The target was the ERV/ALR sulfhydryl oxidase domain of Erv1, a mitochondrial FAD-linked sulfhydryl oxidase from Schizosaccharomyces pombe.

Target sequence (residues unprefixed): RLPDVAELGRSTWTFLHAMAANFPKNPTPTQQNDMSSFLYNFSKFYPCWSCAEDLRIWMAKYGNSPRVDSRESLCEWICEAHNDVNERLGKPLFNCQVWSKKA

Starting antibody Fv (heavy chain H:, light chain L:, each numbered sequentially): VH: QVQLVQSGAEVKKPGSSVKVSCKASGGINNSLAISWVRQAPGQGLEYLGYIVPLLDDANYNEKFKGRVTITADKSTSTAYMELSSLRSEDTAVYYCARGRGSPSSGSYFMAVWGQGTMVTVSS VL: DVVMTQSPLSLPVTLGQPASISCRSSQSVVDSNGYTRLNWFQQRPGQSPRRLIYKASDRDSGVPDRFSGSGSGTDFTLKISRVEAEDVGVYYCMQVSDYTVTFGQGTKLEIK

In silico complex, binder last:
Amino acid sequence: RLPDVAELGRSTWTFLHAMAANFPKNPTPTQQNDMSSFLYNFSKFYPCWSCAEDLRIWMAKYGNSPRVDSRESLCEWICEAHNDVNERLGKPLFNCQVWSKKA
Amino acid sequence: QVQLVQSGAEVKKPGSSVKVSCKASGGINNSLAISWVRQAPGQGLEYLGYIVPLLDDANYNEKFKGRVTITADKSTSTAYMELSSLRSEDTAVYYCARGRGSPSSGSYFMAVWGQGTMVTVSS
Amino acid sequence: DVVMTQSPLSLPVTLGQPASISCRSSQSVVDSNGYTRLNWFQQRPGQSPRRLIYKASDRDSGVPDRFSGSGSGTDFTLKISRVEAEDVGVYYCMQVSDYTVTFGQGTKLEIK
């Protein structure tokens, strides 16, 4: 059975948060570039094209490019991206400062 | 750490164009915005626009939209700002600025500045 | 358009005394994640701007603790607890919204 859009979205955020939590604490320049490229390519190919377009629009706003200089930065960024989606859906928002420090 | 080095001073005639370069060294990060700001003699700071090199996507202050073009070359870690149809009031020092990328989201906003490029527009 | 208004525009101060610079935005500078996108810069004579404060109150690396930022929503203050000779220059606040960056007019700090 194929997942619907909501189930796919929940699974996707679970993956992204888990990925960020396992990112190196002090990533090399190569690891930083690779993670940035992955997140931009992910935003282009995510199979909900309207959702992916909204994420790309948010990522293009000043200050919203992926922060990949540390695990803490990436965890905070993933939380912020998640909150942008939740705000548009009317869902509760996370406190991203608390979230990033738990990683 | 990160240094932003800009191209040298220029003297231009009204109606011409100028292109200023800004090269980032150390701490290369193509996902950080490179912003351009100018300062006319004795005046305050005025924002022109930014580019995120990885996205190759620029955003401009509406005041300058149509006259300013901001580009980047990821392979050389260099951003460019071109201002066309120059007037005497475009005489200013032009700065590039970038985030530092750590440790919080606030660190992105113009943490590191270039040395400035004087552009003089005169007959 | 977000307008940033600084006061005073000129601030003569006696060495060792406190200084306070005000910045007001025409609309909130708090983003959807609760971050206050308000920065303070110092420009010494003949130099490039230097970031002092980000997120309204967080000092940048290498900035002395005599500099502090405070405020919320639309009203912000930069304070220098004891002014030193090296603090001479022009101070700017800056807001970052989704697509717009706006600087205040600047406050020229001078030793009298």
């Amino acid at each position: 059975r194929l997942p619907d859009v909501a189930e796919l979205g929940r699974s996707t955020w679970t993956f992204l948060h888990a990925m960020a939590a396992n990112f190196p604490k002090n990533p090399t320049p190569t690891q930083q570039n690779d993670m940035s490229s992955f997140l931009y390519n992910f935003s282009k190919f995510y199979p909900c094209w309207s959702c992916a377009e909204d994420l790309r629009i948010w990522m293009a706003k000043y200050g919203n490019s992926p922060r990949v200089d540390s695990r803490e930065s990436l965890c905070e960024w993933i939380c912020e991206a998640h909150n942008d989606v939740n705000e548009r859906l009317g869902k509760p928002l996370f406190n991203c400062q608390v979230w990033s420090k738990k990683a | 750490q990160v240094q932003l080095v800009q191209s040298g001073a220029e003297v231009k005639k009204p109606g011409s164009s100028v292109k200023v370069s800004c090269k980032a060294s150390g701490g290369i990060n193509n996902s950080l915005a490179i912003s351009w700001v100018r300062q006319a003699p004795g005046q305050g700071l005025e924002y022109l626009g930014y580019i995120v090199p990885l996205l190759d996507d620029a955003n401009y202050n509406e005041k300058f939209k149509g006259r300013v073009t901001i580009t980047a070359d990821k392979s050389t870690s260099t951003a460019y700002m071109e201002l066309s149809s120059l007037r005497s009031e475009d005489t200013a020092v032009y700065y590039c600025a970038r985030g530092r990328g750590s440790p919080s989201s606030g660190s992105y906003f113009m943490a590191v500045w270039g040395q400035g490029t004087m552009v003089t527009v005169s007959s | 358009d977000v307008v940033m208004t600084q006061s005073p525009l000129s601030l003569p101060v006696t060495l060792g005394q406190p200084a306070s610079i005000s910045c007001r935005s025409s609309q909130s500078v708090v983003d959807s994640n609760g971050y206050t996108r308000l920065n303070w810069f110092q420009q010494r004579p003949g130099q490039s701007p230097r970031r002092l404060i980000y997120k309204a109150s967080d000092r940048d690396s290498g900035v002395p603790d005599r500099f502090s930022g405070s405020g919320s929503g639309t009203d912000f203050t930069l304070k220098i607890s004891r002014v030193e000779a090296e603090d001479v220059g022009v101070y700017y606040c800056m807001q970052v919204s989704d697509y717009t960056v706006t600087f205040g007019q600047g406050t020229k700090l001078e030793i009298k």

All structures here were predicted, and every binding outcome was computed from them rather than measured.

The first step combined H:F109Y, L:S32R and L:Y99W. H:F109 in CDR-H3 lay against Y62 and G63, L:S32 in CDR-L1 grazed E87 and L93, and L:Y99 in CDR-L3 rested on K61. The model said these substitutions strengthened the interface, and the variant became the running best. L:R32 formed salt bridges with D84 and E87, L:W99 covered I57, A60 and K61, and H:Y109 kept the same partners. Charge pairing and a broader ring could each have helped.

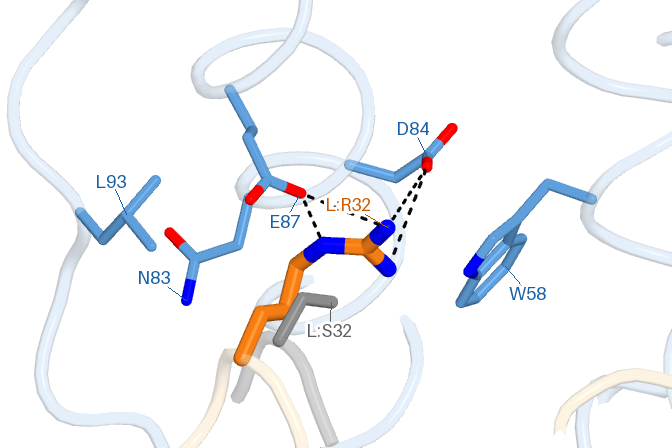
L:S32R near D84 and E87, with the old side chain gray, the new one orange and target residues blue. In every panel, a dashed line is a polar contact in that particular model; the text goes by what most predictions agree on, which may be fewer bonds.

Next came H:N30S, H:L32H and L:V96F. In CDR-H1, H:N30 and H:L32 only brushed N33 and S65, respectively, while L:V96 in CDR-L3 sat against Y62. With these substitutions made, predicted binding went down sharply, and they were dropped. The binder could not be placed reliably, so no new contacts could be read. Crowding of Y62 by phenylalanine was one possible cause.

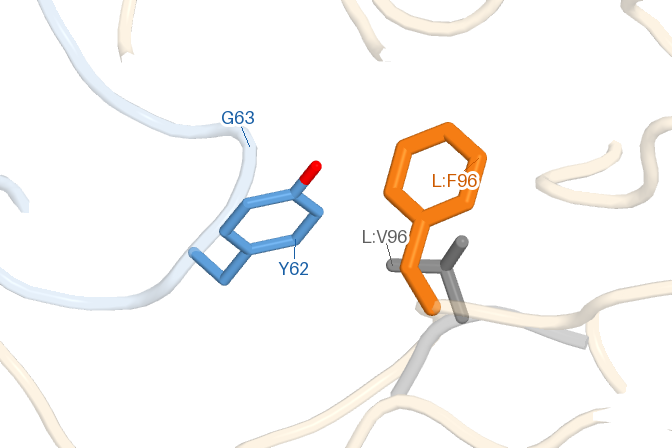
L:V96F with target Y62 and G63.

H:S102G and H:Y108R altered CDR-H3, where the H:S102 backbone and H:Y108 both hydrogen-bonded to D69 and the tyrosine leaned on R67. Due to this pair, the modelled interaction was reinforced, and both were carried forward. H:G102 scarcely reached D69, while H:R108 lay along G63 and R67 and formed a salt bridge with E80. That bridge may have outweighed repulsion from R67, or glycine may have let the loop settle differently.

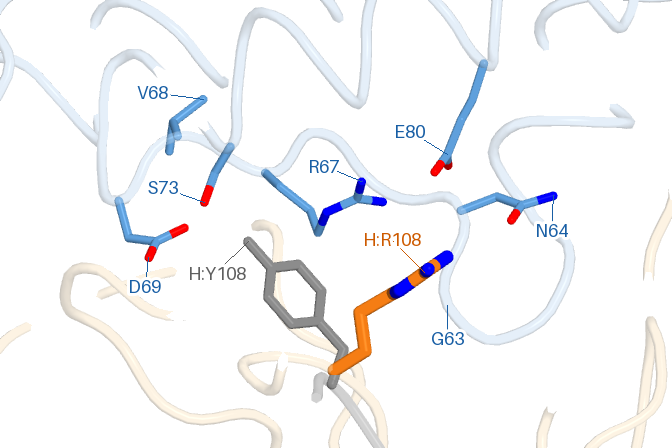
H:Y108R among target G63, R67, D69 and E80.

The fourth step paired H:S31A with H:Y50W. H:S31 hydrogen-bonded to S65 and the P66 backbone; H:Y50 in CDR-H2 pressed on Y62 and bonded to the backbone of A60 and Y62. The predicted outcome for target engagement was a loss, and neither was kept. H:A31 retained only its backbone bond to S65, and H:W50 touched K61 and Y62 without hydrogen bonding. Removing the hydroxyls that bonded to the target backbone probably mattered.

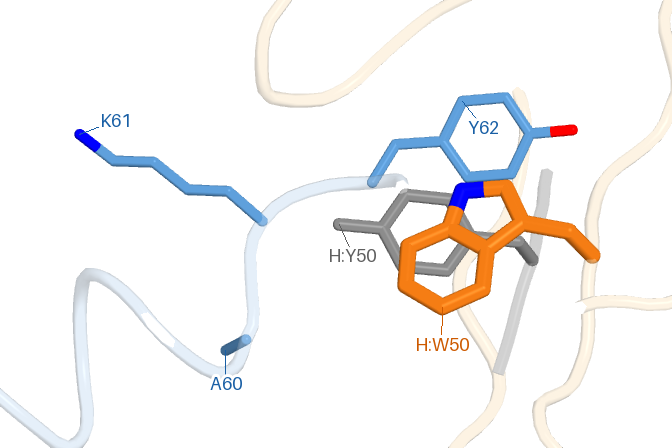
H:Y50W beside target A60, K61 and Y62.

H:N30I and H:S105K replaced an asparagine that skimmed N33 and a CDR-H3 serine with no lasting target contact. Against the target, this variant was predicted to perform better than the running best, and took its place. H:I30 nestled against N33 and S36, adding a backbone hydrogen bond to N33, while H:K105 reached G63 and R67 and bonded to N64. These additions plausibly offset the disappearance of the H:R108 bridge to E80.

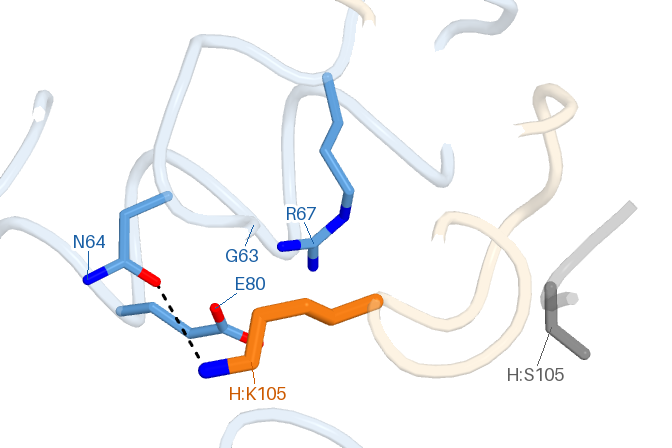
H:S105K near G63, N64 and R67, with the old binder laid onto the new pose.

H:V52Y and H:R108N followed. H:V52 in CDR-H2 made glancing contact with S65, and H:R108 rested on R67. Per the model, binding moved neither up nor down, so the running best stood. H:Y52 hydrogen-bonded to the backbone of K61, G63 and N64, while H:N108 largely let go of R67. A gain and a loss may have cancelled, or neither mattered much.

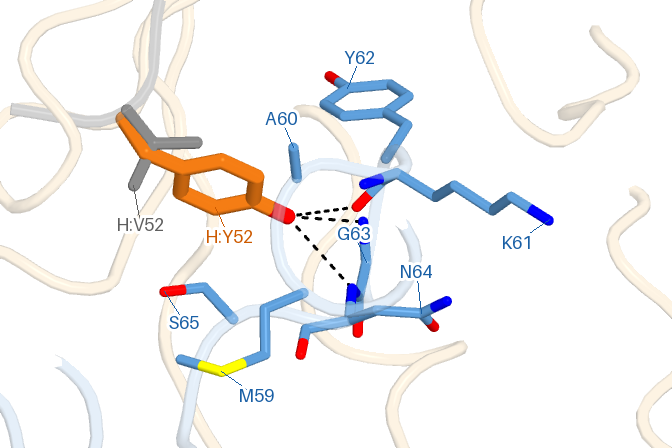
H:V52Y beside the target stretch from M59 to S65.

The seventh step introduced H:L54S, H:L55V and H:M110E. In CDR-H2, H:L54 covered S36, Y40 and P66, and H:L55 covered Y40, M59 and A60; H:M110 in CDR-H3 grazed Y62. The model said the interface weakened greatly, and the set was discarded. H:S54 hardly met the target, H:V55 kept only Y40, and H:E110 hydrogen-bonded to Y62. Thinner hydrophobic packing was a likely cause, though burying a glutamate could also have been costly.

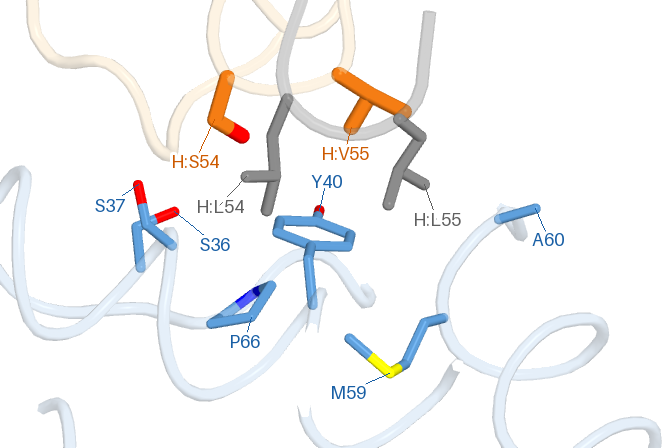
H:L54S and H:L55V around target S36, Y40, M59 and P66.

Then came H:I30N, H:K105R and L:W99Y. H:I30 had engaged N33 and S36, H:K105 had met G63, N64 and R67, and L:W99 had spanned I57, A60 and K61. When these were made, computed binding fell steeply, and none was retained. H:N30 lost steady contact and L:Y99 reached only K61, while H:R105 still bonded to N64 but brought its charge close to R67. Lost packing and repulsion may both have contributed.

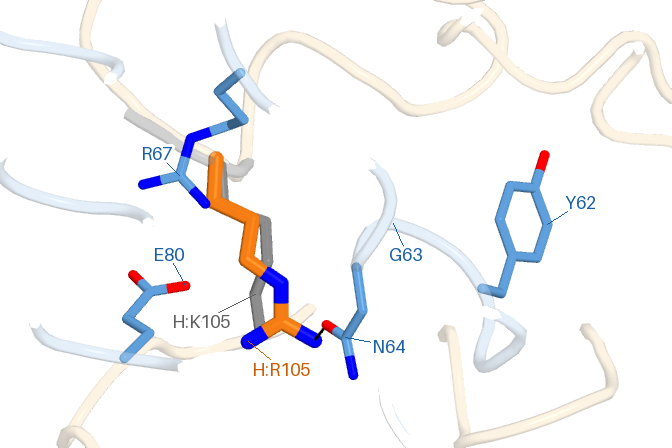
H:K105R near target N64, R67 and E80.

H:S31Y and L:V96F changed a serine that hydrogen-bonded with S36, S65 and P66 and the valine beside Y62. Due to these substitutions, the predicted interaction was severely undermined, and the running best stayed. Again no trustworthy pose emerged. Sharing L:V96F with the second step made bulk beside Y62 the natural suspect, although it was never tested alone and H:Y31 might also have been too large.

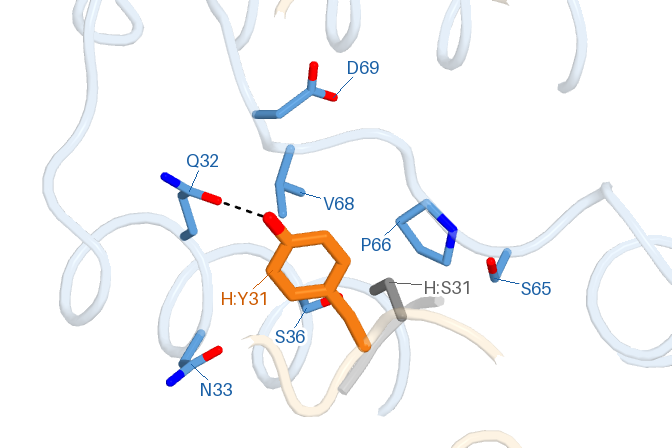
H:S31Y with target S36, S65 and P66.

The tenth step made H:K105W and H:Y109F. The lysine had contacted G63, N64 and R67, and the tyrosine Y62 and G63. The computed outcome for engagement was a loss, so both were set aside. H:F109 kept the same partners, but H:W105 moved to target E72, W99 and S100, and the H:G102 backbone lost bonds to D69 and S73. This suggested that tryptophan had pulled CDR-H3 into a less favorable position.

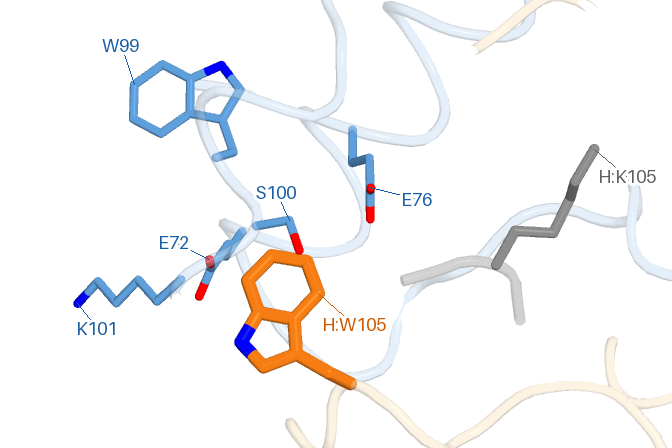
H:K105W near target E72, W99 and S100, with the old binder laid onto the new pose.

H:L55I and H:R108Y replaced the leucine on Y40, M59 and A60 and the arginine on R67. The variant was predicted to perform on par with the running best and was not adopted. H:I55 held Y40 and A60, while H:Y108 kept R67 and hydrogen-bonded to D69 and S73. Isoleucine apparently preserved enough hydrophobic contact, and a positive charge at H:108 seemed dispensable here.

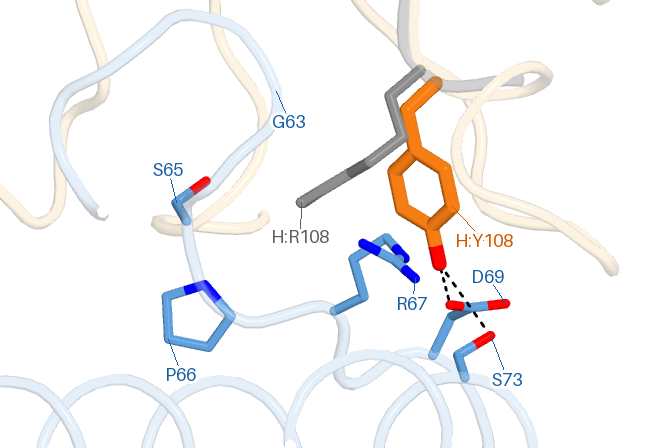
H:R108Y beside target R67, D69 and S73.

H:Y109I and L:W99S removed two aromatic rings, the first lying on Y62 and G63, the second on I57, A60 and K61. Per the model, binding moved downward relative to the running best, which was retained. H:I109 touched only Y62, and L:S99 made just faint contact with K61 and Y62. Serine was probably too small to cover the helix around I57, though the effects were not separated.

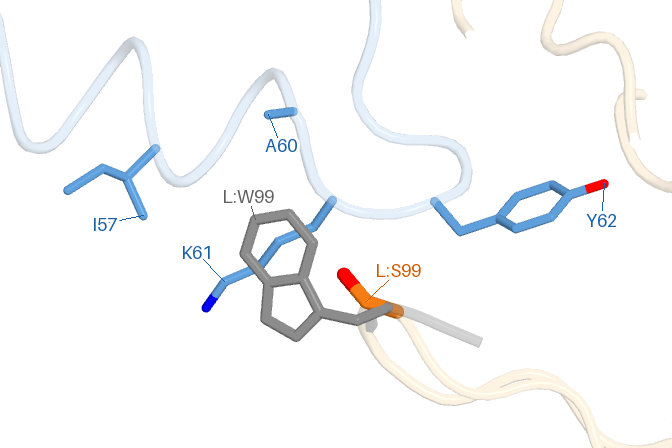
L:W99S with target I57, A60, K61 and Y62.

The thirteenth step brought L:Y35V and L:D98G. L:Y35 in CDR-L1 hydrogen-bonded to E76 and E80 and touched Q97; L:D98 in CDR-L3 had a salt bridge with K61 and a backbone bond with Y62. The model said interface strength was left intact, and the running best stood. L:V35 nearly lost contact, and L:G98 kept only the backbone bond, which needs no side chain. A new bridge from H:K105 to E80 may have compensated.

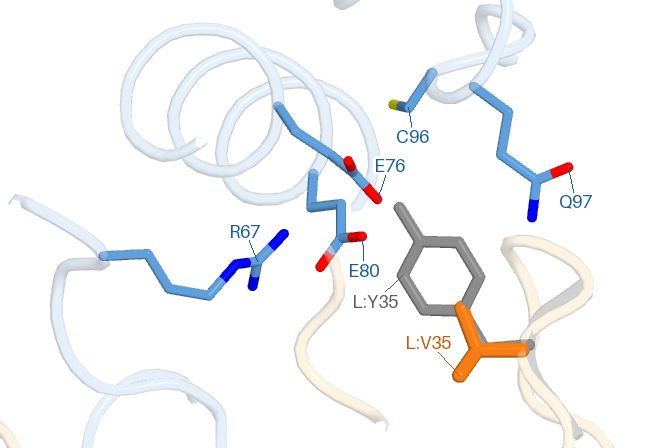
L:Y35V near target E76, E80 and Q97.

H:S31N and H:L54H altered two neighbors of S36: the serine also bonded to S65 and P66, and the leucine also lay on Y40 and P66. With both made, expected binding stayed put, and neither was carried forward. H:N31 kept bonds to S36 and S65, while H:H54 still met Y40 and hydrogen-bonded to S36 and S37. Each replacement seemed to preserve its predecessor's main role.

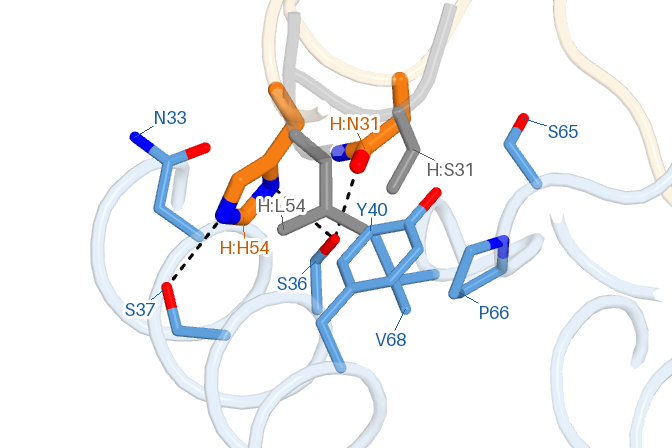
H:L54H and H:S31N around target S36, S37, Y40 and S65.

H:N29F, H:L32Y and H:D57A lay at the margins. In CDR-H1, H:N29 brushed Q32 and N33 and H:L32 had no steady partner; H:D57 in CDR-H2 grazed A60. Due to this set, the modelled interaction was reinforced, giving a new running best. The new side chains touched the target lightly at most, so their contacts did not explain the gain. Nearby H:I28 now settled onto P29, Q32 and N33, suggesting an indirect effect through loop shape.

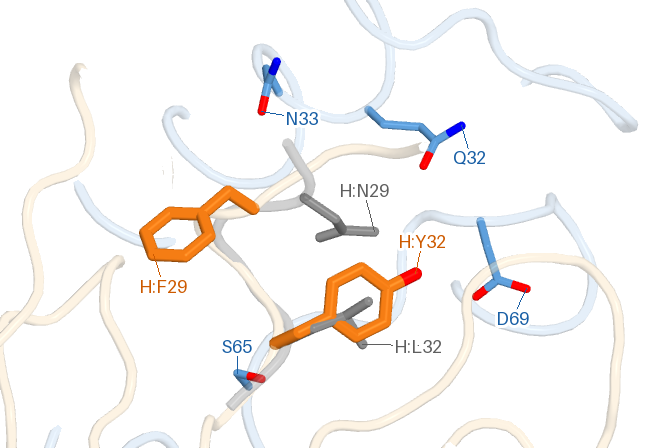
H:L32Y and H:N29F with target Q32, N33, S65 and D69.

H:P103Y and H:R108Q came next, in CDR-H3. The proline skimmed D69 and S70, and the arginine, lying on G63 and R67, once more bridged to E80. The predicted outcome for engagement was no change, and the pair was not kept. H:Y103 spread over E72, S73 and E76 and bonded to backbone near the target's C-terminus, while H:Q108 lacked the salt bridge. The added contacts may simply have been worth little.

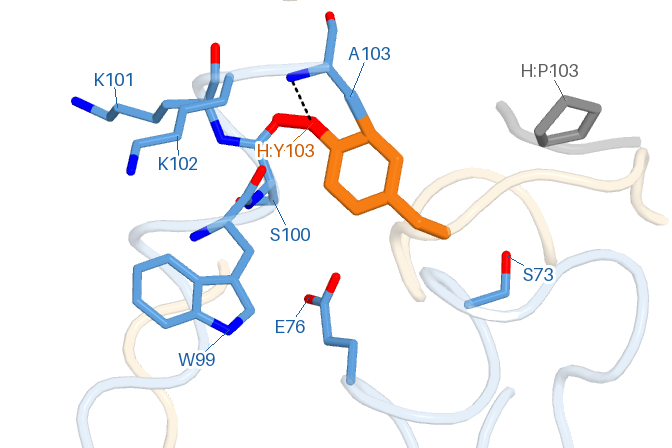
H:P103Y near target S73, E76, W99 and S100, with the old binder laid onto the new pose.

Another step combined H:I30Y, H:R108W and H:Y109I. H:I30 had touched N33 and S36, H:R108 had met G63, R67 and E80, and H:Y109 had covered Y62 and G63. In the prediction, this variant performed on par with the running best, which remained. H:Y30 shifted to S37, H:W108 lay on R67 and D69, and H:I109 held Y62 and G63. Tolerance of H:Y109I here pointed toward L:W99S as the likelier cause of the twelfth step's loss.

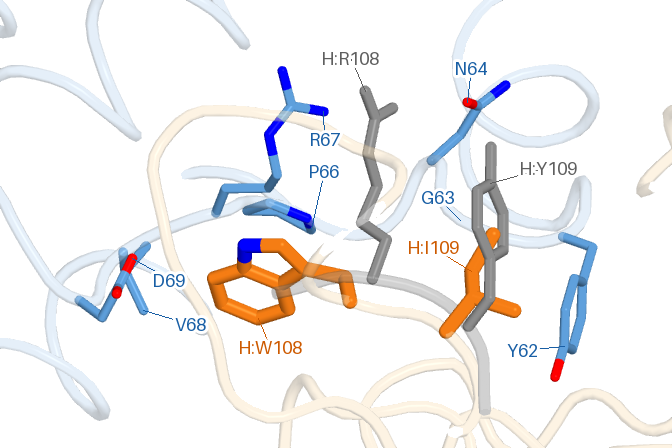
H:R108W and H:Y109I among target Y62, G63, R67 and D69.

The eighteenth step made H:S107N, H:R108Y and L:R32S. H:S107 in CDR-H3 grazed R67, H:R108 contacted G63, R67 and E80, and L:R32 bridged to D84 and E87 while sitting near the like-charged K61. Per the model, binding moved neither way, and the running best was unchanged. H:N107 had no stable contact, H:Y108 met R67 and D69, and L:S32 hydrogen-bonded to E87. That bond and relief from repulsion may have balanced the lost salt bridges.

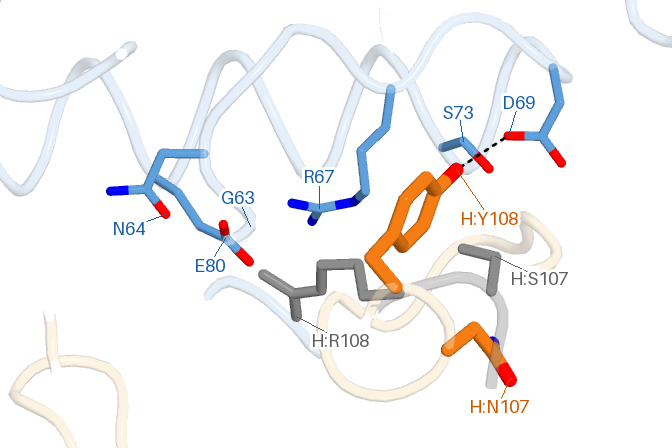
H:R108Y and H:S107N near target R67, D69 and E80.

The overall best came from the fifteenth step and was predicted to bind far better than the start. It carried H:N29F, H:N30I, H:L32Y, H:D57A, H:S102G, H:S105K, H:Y108R, H:F109Y, L:S32R and L:Y99W.

Its sequence: VH: QVQLVQSGAEVKKPGSSVKVSCKASGGIFISYAISWVRQAPGQGLEYLGYIVPLLDAANYNEKFKGRVTITADKSTSTAYMELSSLRSEDTAVYYCARGRGGPSKGSRYMAVWGQGTMVTVSS VL: DVVMTQSPLSLPVTLGQPASISCRSSQSVVDRNGYTRLNWFQQRPGQSPRRLIYKASDRDSGVPDRFSGSGSGTDFTLKISRVEAEDVGVYYCMQVSDWTVTFGQGTKLEIK

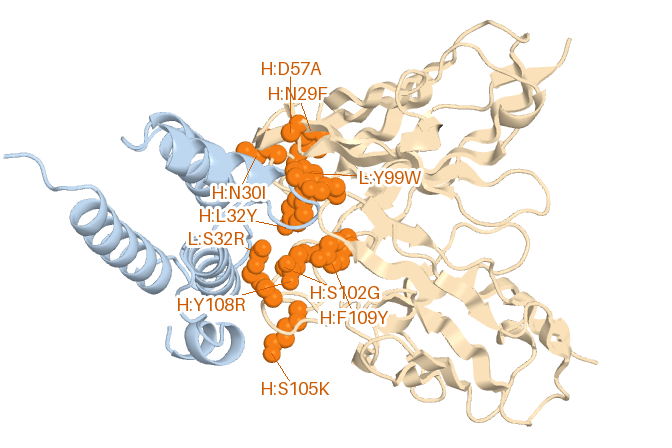
The final complex, with the target pale blue, the binder pale orange and side chains differing from the start as orange spheres.

The predictions favored a close fit around target Y62, supplied by H:A33, H:S35, H:Y50, H:Y109, L:V96 and L:V101. Since substitutions always came in groups, preferences at single positions remained inferences. The better designs had a compact side chain at L:96, tyrosine at H:50 to bond with the target backbone, and a small hydrogen-bonding residue at H:31. Around this center, they had tryptophan at L:99 over I57, A60 and K61, a hydrophobic or aromatic residue at H:30, and enough bulk at H:54 and H:55 to cover Y40. Lysine appeared to suit H:105, and aromatics at H:29 and H:32 with alanine at H:57 accompanied closer packing by H:I28.

Salt bridges seemed more negotiable: H:108 accepted varied side chains, and variants lacking the charge at L:32 or L:98 held level. The predictions argued against large rings at L:96 or H:31, tryptophan at H:50 or H:105, shrinking L:W99, and shortening the H:54 and H:55 leucines while placing glutamate at H:110.